User: The target is the Toprim domain of recombination protein RecR from Francisella tularensis subsp. holarctica: TKLCIIESMLDMIAIEEAGIYRGKYFVLNGRISPLDGIGPSELKLDILQQIIADRKIDEVILAISPTVEGETTAHFISQMIAKDIKISRIGFGVP

The starting minibinder has 85 residues: HSHLSPAGKKAKRKRLKAEIKYYKDQIKKFKELIEKTKKQLKEYIAQGASKDDIDEAKMFIKLYKELLAKKKKGLKEAKKELAKQ

The predicted pose of the binder on its target:
């Protein structure tokens, strides 16, 4: 069972139109930006972990922008997820 | 790369140059973030901030350093690949 993590509902539309994923999505509550006062507790990561456990997710797909904030958020999520869960990334127009 | 057409080789070089620019920009930004977060950490310690605030700042410095290293590695590899073209 797969879960795709996206930053906004517009990302879902783009992914659906590209035909690269058909499944469930999790929309982030923002991005990690500690100088703006947005730490990991401000994201719905406890809800994300609950969904992963409750729905027996075995793969998480990170569809997060490759900006500094997006790379930080993606990196943190990758470190928090249980090691038996596969993590993959969808690129959004950067190298 | 001997299997690429002239148009394919030109497109690969253009993509590699864009990757290098991306990595250089990311490196600059993560270096700036590390410095700003170190400054914030010093202020937290001096003000007697909570252990949670101090630990969070330390955690972000670690995350930014890991990402910086990843971007430096990406830059090195992109430059190496471009030199082969």
């Amino acid at each position: 069972t797969k879960l795709c993590i996206i930053e906004s509902m517009l990302d879902m539309i783009a992914i659906e139109e590209a035909g690269i994923y058909r499944g469930k999505y999790f929309v982030l509550n923002g991005r990690i930006s500690p100088l703006d006062g947005i730490g990991p507790s401000e994201l719905k990561l406890d809800i994300l972990q609950q969904i992963i456990a409750d729905r027996k997710i075995d793969e998480v797909i990170l569809a997060i922008s490759p900006t500094v904030e997006g790379e930080t958020t993606a990196h943190f999520i990758s470190q928090m997820i249980a090691k038996d869960i596969k993590i993959s990334r969808i690129g959004f127009g950067v190298p | 790369h001997s299997h690429l057409s002239p148009a394919g080789k030109k497109a690969k070089r253009k993509r590699l140059k864009a990757e290098i620019k991306y990595y250089k920009d990311q490196i600059k930004k993560f270096k700036e973030l590390i410095e700003k977060t170190k400054k914030q950490l010093k202020e937290y310690i001096a003000q007697g901030a909570s252990k949670d605030d101090i630990d969070e700042a330390k955690m972000f410095i670690k995350l930014y350093k890991e990402l910086l290293a990843k971007k430096k590695k990406g830059l090195k590899e992109a430059k190496k690949e471009l030199a082969k073209q």

Where do they meet?

Model: Two binder helices cover a largely hydrophobic target surface. The first lies against target Leu35, Pro66, Val68 and Pro95. The second covers target Ile32, Pro34, Pro40 and a helix running through Glu71, Thr72, His75, Phe76 and Gln79. All structures and outcomes here are computed, not measured. Each design alters the template, meaning the best binder so far.

User: Binder Leu33 grazes target Leu35 and Val68, while binder Leu67 rests on target Glu71, Thr72 and His75. Say we make p.Leu33Tyr/p.Leu67Asn. Gain, loss or no real change?

Model: A predicted loss. No reliable pose emerges. Asparagine may be too polar to replace a packed leucine, though either swap could be responsible.

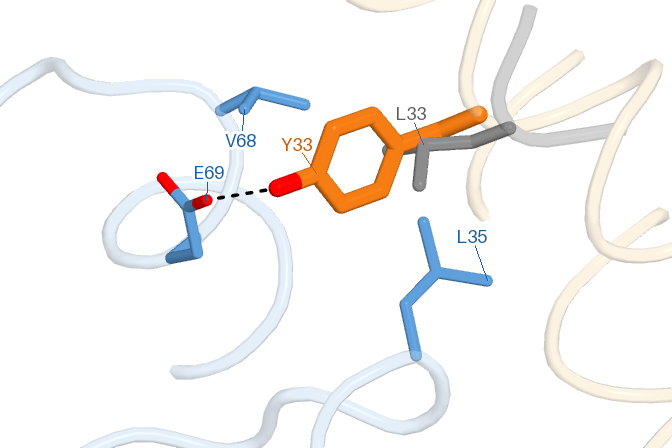
The p.Leu33Tyr swap near target Leu35, Val68 and Glu69, with the old side chain gray, the new orange and target residues blue. Throughout, dashed lines are the polar contacts of just the one model drawn; the text counts only contacts that most of the models share.

User: Binder Lys71, a turn beyond Leu67, forms a salt bridge with target Glu71. Would p.Leu67Pro/p.Lys71Leu be a step backward?

Model: Yes, predicted binding worsens sharply. The binder's placement becomes uncertain. Proline probably disrupts the helix, and leucine cannot keep the charge pairing.

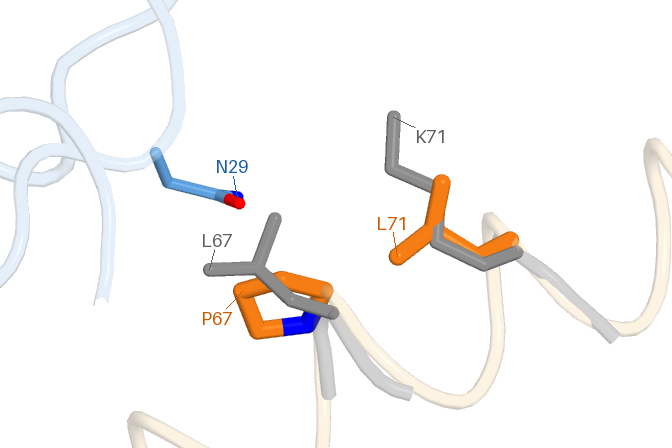
The p.Leu67Pro/p.Lys71Leu swaps near target Asn29, with the old binder overlaid on the new pose.

User: Binder Glu19 touches target Pro95, and binder Leu63 meets target His75 and Phe76. Would p.Glu19Met/p.Leu63Thr make binding worse or better?

Model: Neither, in the prediction. Both replacements keep those partners, suggesting tolerant positions, while contacts gained and lost elsewhere may cancel out. The template stays.

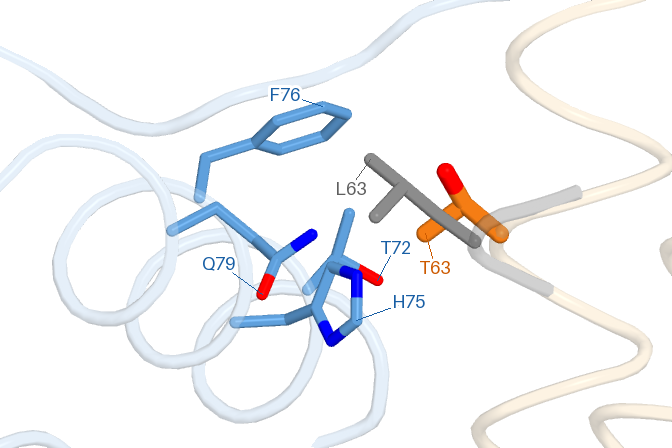
The p.Leu63Thr swap beside target Thr72, His75, Phe76 and Gln79.

User: Does p.Glu19His alone, at that contact with target Pro95, enhance affinity?

Model: No, predicted affinity is comparable, so it is not kept. Histidine still touches the proline and hydrogen-bonds to its backbone, perhaps gaining little over the water it displaces.

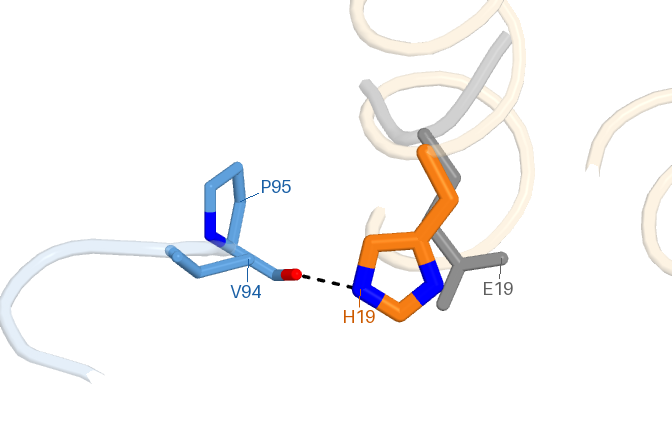
The p.Glu19His swap beside target Val94 and Pro95.

User: Binder Phe60 nestles against target Ile32, Pro34 and Pro40. Binder Glu66 hydrogen-bonds to target His75 and Gln79. Would p.Phe60Ile/p.Glu66Tyr strengthen the grip?

Model: No, the modelled grip weakens greatly, with no dependable pose. Removing both a broad ring and a hydrogen-bonding carboxylate probably costs too much.

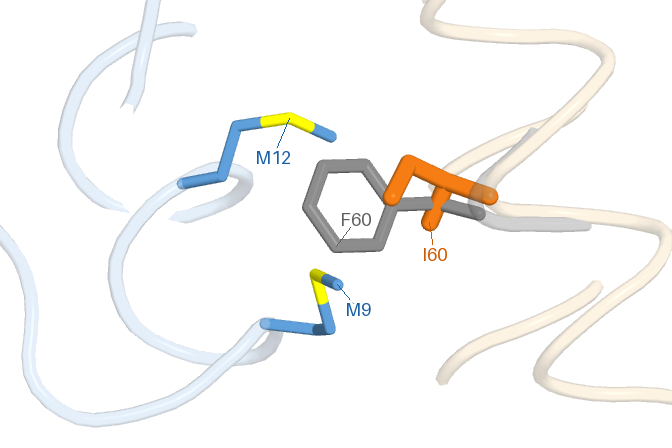
The p.Phe60Ile swap near target Met9 and Met12, with the old binder overlaid on the new pose.

User: Binder Phe30 contacts target Val68, and binder Tyr64 contacts target Pro34 and Thr72. What happens with p.Phe30Tyr/p.Tyr64Thr?

Model: Predicted binding drops steeply, and the docking is unresolved. Threonine may be too short to replace the ring, or the new hydroxyl at binder position 30 may suit its nonpolar surroundings poorly.

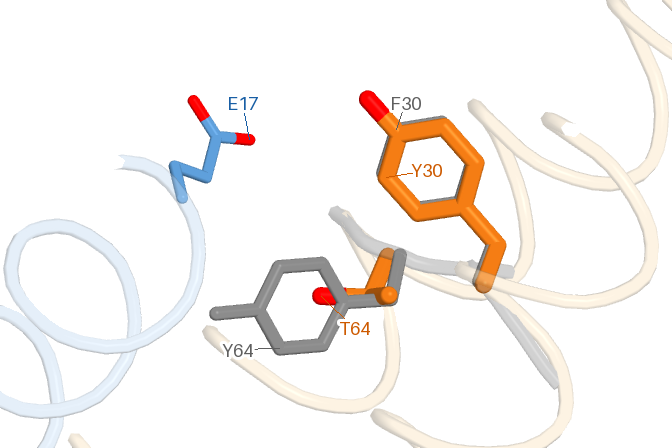
The p.Phe30Tyr/p.Tyr64Thr swaps near target Glu17, with the old binder overlaid on the new pose.

User: Binder Gln26 brushes target Pro66, Thr67, Val68 and Glu71, while binder Glu56 skims target Gly39 and Pro40. With p.Gln26His/p.Glu56Gln, gain, loss or no change?

Model: A predicted gain, and this becomes the template. Binder His26 hydrogen-bonds to the target's Pro66 backbone and settles against its Thr67 and Val68. Binder Gln56 remains peripheral, so the ring's closer fit is a plausible cause, though neither swap is isolated.

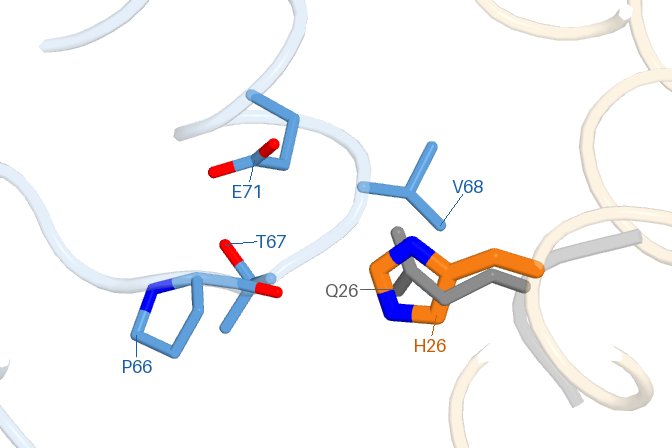
The p.Gln26His swap among target Pro66, Thr67, Val68 and Glu71.

User: Binder Tyr22 lies on target Pro66 and Pro95, and binder Met59 on target Pro40 and Phe76. Would p.Tyr22Gln/p.Gln56Lys/p.Met59Gln/p.Glu66Asn, also replacing the peripheral glutamine and the hydrogen-bonding glutamate, be a step backward?

Model: Yes, predicted binding worsens greatly. No trustworthy pose remains, possibly because two hydrophobic contacts turn polar at once.

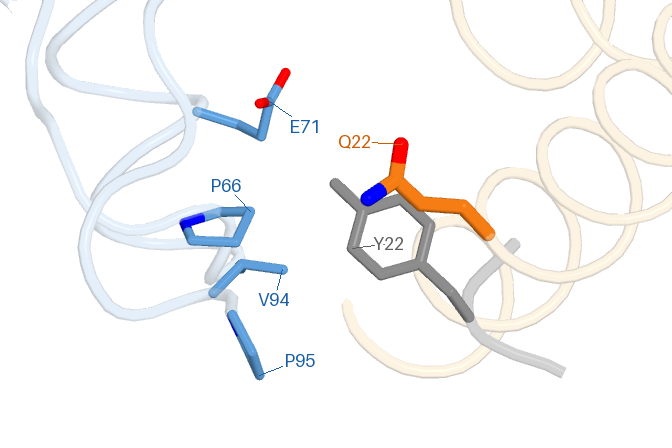
The p.Tyr22Gln swap near target Pro66, Glu71, Val94 and Pro95.

User: Binder Tyr22, His26, Met59 and Tyr64 each contact a target proline. Would p.Tyr22Trp/p.His26Phe/p.Met59Leu/p.Tyr64Phe bind worse or better?

Model: Far worse, by prediction. Without a reliable pose, contacts cannot identify the cause, but staying aromatic or hydrophobic is apparently not enough.

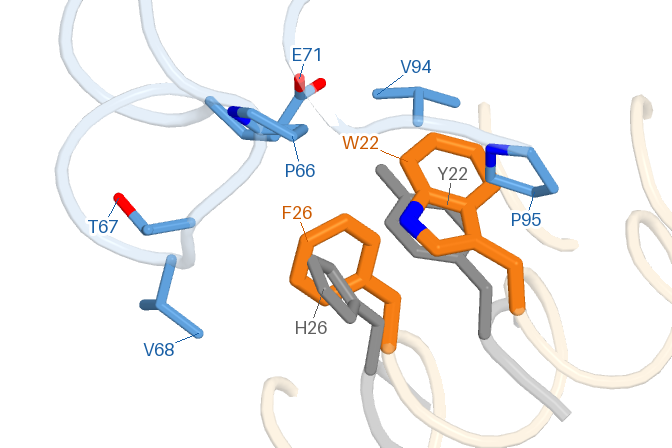
The p.Tyr22Trp/p.His26Phe swaps near target Pro66, Thr67, Val68 and Pro95.

User: Binder Ala18 and Tyr44 lack steady target contacts, while binder Glu19 and Leu63 touch target Pro95 and Phe76, respectively. Does p.Ala18Gly/p.Glu19Asn/p.Tyr44His/p.Leu63Ala enhance affinity?

Model: Yes, predicted affinity rises, and all four swaps enter the template. Binder Asn19 and Ala63 keep those partners, and binder Phe60 now reaches target Phe76. The smaller alanine may let the rings meet, although the other swaps could contribute.

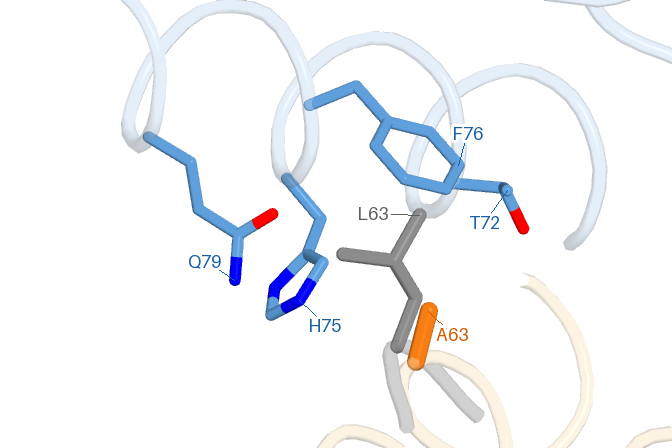
The p.Leu63Ala swap beside target Thr72, His75, Phe76 and Gln79.

User: Binder His26 bonds to target Pro66, and binder Leu67 sits on target Thr72 and His75. Would p.His26Arg/p.Leu67Asp tighten the grip?

Model: No, the computed grip is much weaker, with no settled placement. Burying charges at these close contacts is probably costly.

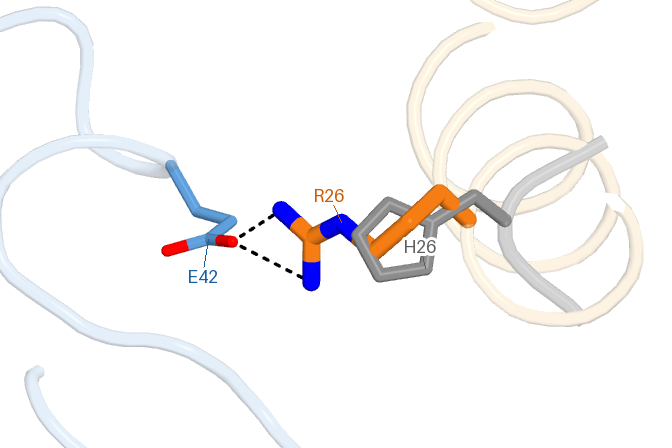
The p.His26Arg swap near target Glu42, with the old binder overlaid on the new pose.

User: What happens with p.His26Leu/p.Asp53Lys, replacing that same histidine and an aspartate with no lasting target contact?

Model: Predicted binding stays put, as does the template. Binder Leu26 touches only target Val68, so the backbone hydrogen bond seems dispensable, perhaps offset by hydrophobic contact. Binder Lys53 finds no steady partner.

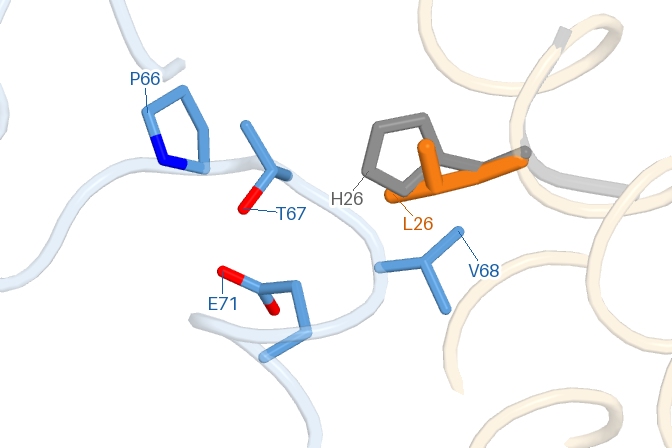
The p.His26Leu swap among target Pro66, Thr67, Val68 and Glu71.

User: Binder Lys36 touches target Leu35, and binder Gln56 grazes target Gly37 and Gly39. Say we replace these and the binder's packed Met59 and Leu67, giving p.Lys36His/p.Gln56Arg/p.Met59Gly/p.Leu67Met. Gain, loss or no change?

Model: A large predicted loss. The pose is uncertain. Glycine removes a side chain and may loosen the helix, but it is only one of four suspects.

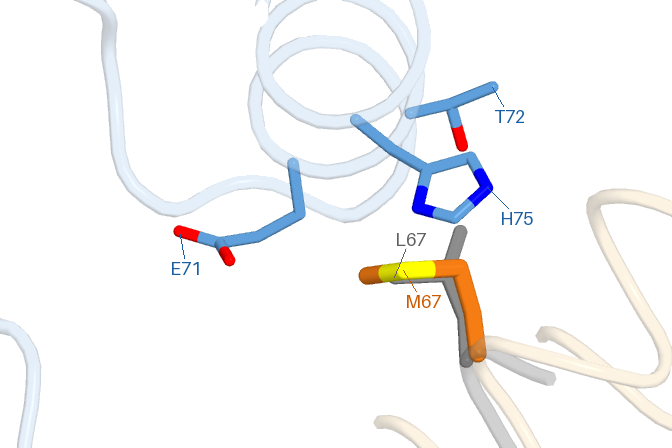
The p.Leu67Met swap beside target Glu71, Thr72 and His75.

User: Binder Tyr22 still rests on target Pro66 and Pro95, while binder Asp52 has no steady partner. Would p.Tyr22Trp/p.Asp52His be a step backward?

Model: No, a predicted step forward, and the new template. Binder Trp22 keeps both prolines, reaches target Glu71 and Val94, and hydrogen-bonds to the target's Pro66 backbone. Binder His52 hydrogen-bonds to target Glu42, and binder Gln40 to the target's Pro34 backbone. Both the broader ring and the removal of an acid near a glutamate may help. Tryptophan alone therefore seems unlikely to explain the earlier loss that included it.

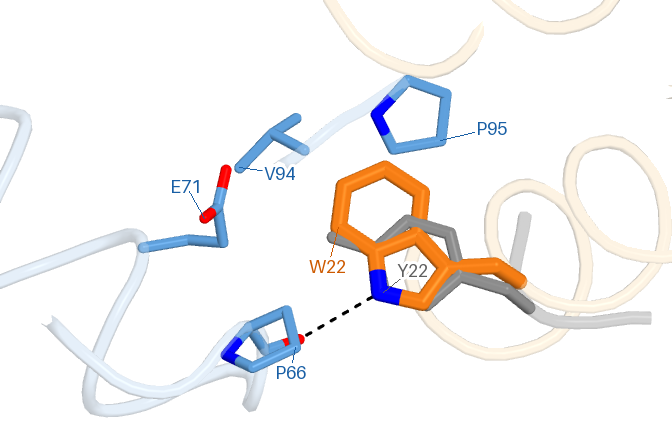
The p.Tyr22Trp swap near target Pro66, Glu71, Val94 and Pro95.

User: Binder Asn19 and Lys29 touch target Pro95 and Val68, respectively. Binder Met59 and Phe60 together cover target Ile32, Pro34, Gly39, Pro40, Thr72 and Phe76. Would p.Asn19Gln/p.Lys29Ala/p.Met59Ile/p.Phe60Gln bind worse or better?

Model: Much worse, as modelled. Of the four, only binder Ile59 keeps a firm contact, with target Phe76. The binder's Tyr23, Gln40 and Tyr64 also lose contacts. Losing the central aromatic ring plausibly contributes to this widespread loosening.

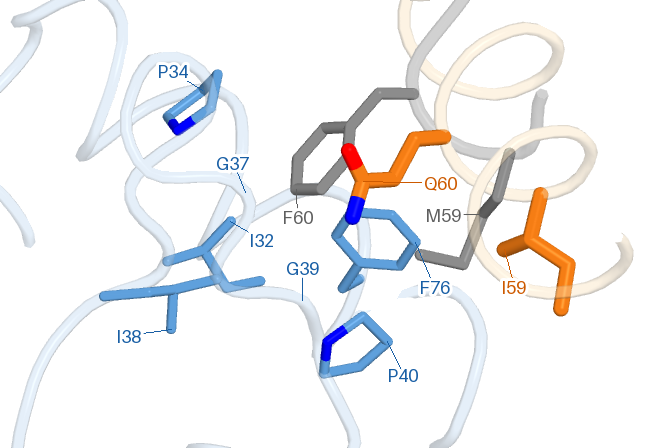
The p.Met59Ile/p.Phe60Gln swaps near target Ile32, Pro34, Gly39, Pro40 and Phe76.

User: Binder His52 bonds to target Glu42, and binder Lys70 brushes target His75. Does p.His52Tyr/p.Lys70Phe enhance affinity?

Model: No, predicted affinity is greatly diminished. The tyrosine merely skims target Ser41 and Glu42, and the phenylalanine only grazes target His75. Packing against target Glu71 and Pro95 also thins. The lost hydrogen bond may matter, as may removing a positive charge near acidic target residues.

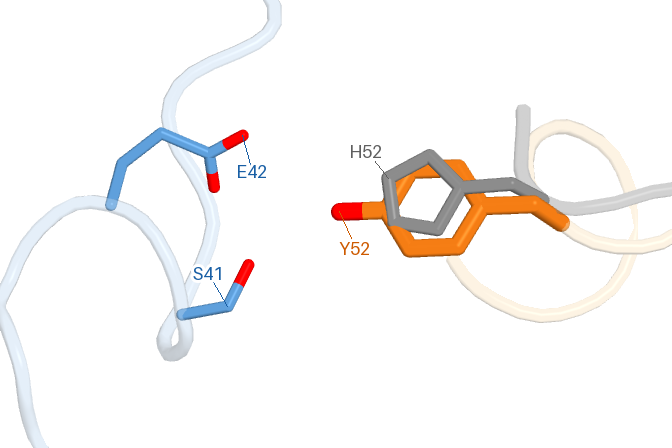
The p.His52Tyr swap beside target Ser41 and Glu42.

User: Binder Gln40 hydrogen-bonds to the target's Pro34 backbone. Would p.Gln40Leu strengthen the grip?

Model: Yes, predicted binding strengthens, and the swap is kept. Leucine gives up that bond and lies against target Pro34 and Leu35. Binder Leu33 also closes on target Val68, and binder Gln56 hydrogen-bonds to target Glu42. This lone swap earns the credit, probably because a hydrocarbon side chain better suits that nonpolar patch.

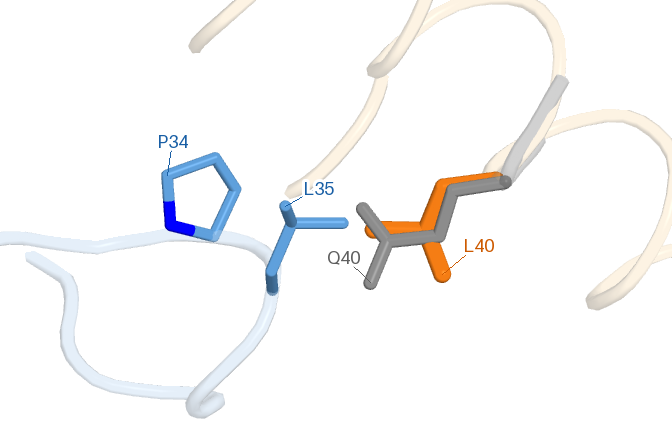
The p.Gln40Leu swap beside target Pro34 and Leu35.

User: Which design is best overall?

Model: That one, predicted to bind far better than the start. It carries p.Ala18Gly/p.Glu19Asn/p.Tyr22Trp/p.Gln26His/p.Gln40Leu/p.Tyr44His/p.Asp52His/p.Glu56Gln/p.Leu63Ala.

Its sequence is: HSHLSPAGKKAKRKRLKGNIKWYKDHIKKFKELIEKTKKLLKEHIAQGASKHDIDQAKMFIKAYKELLAKKKKGLKEAKKELAKQ

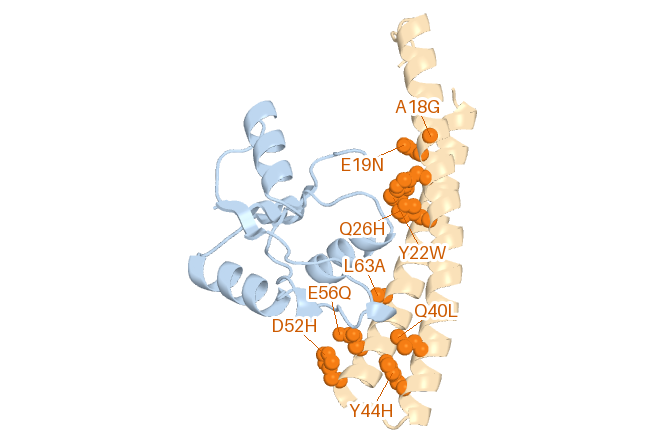
The whole final complex, with the target pale blue, the binder pale orange and side chains that differ from the start as orange spheres.

User: What does this target want from a binder?

Model: The predictions favor a hydrophobic center with polar edges. On the binder's first helix, that means a broad aromatic at 22 against target Pro66 and Pro95, histidine or leucine at 26 and phenylalanine at 30 against target Val68, and leucine at 40 against target Pro34 and Leu35.

On the second, they favor keeping binder Met59, Phe60, Tyr64 and Leu67, with room for a small residue at 63. Around these, binder His52 and Gln56 pair with target Glu42, binder Glu66 and Lys70 with target His75, and binder Lys71 with target Glu71. Binder position 19 accepts several side chains.

They disfavor designs that remove the binder's rings at 22, 60 or 64, replace its Met59 or Glu66, or put proline or a polar residue at 67. Those warnings come from combined swaps, so each position's share remains uncertain.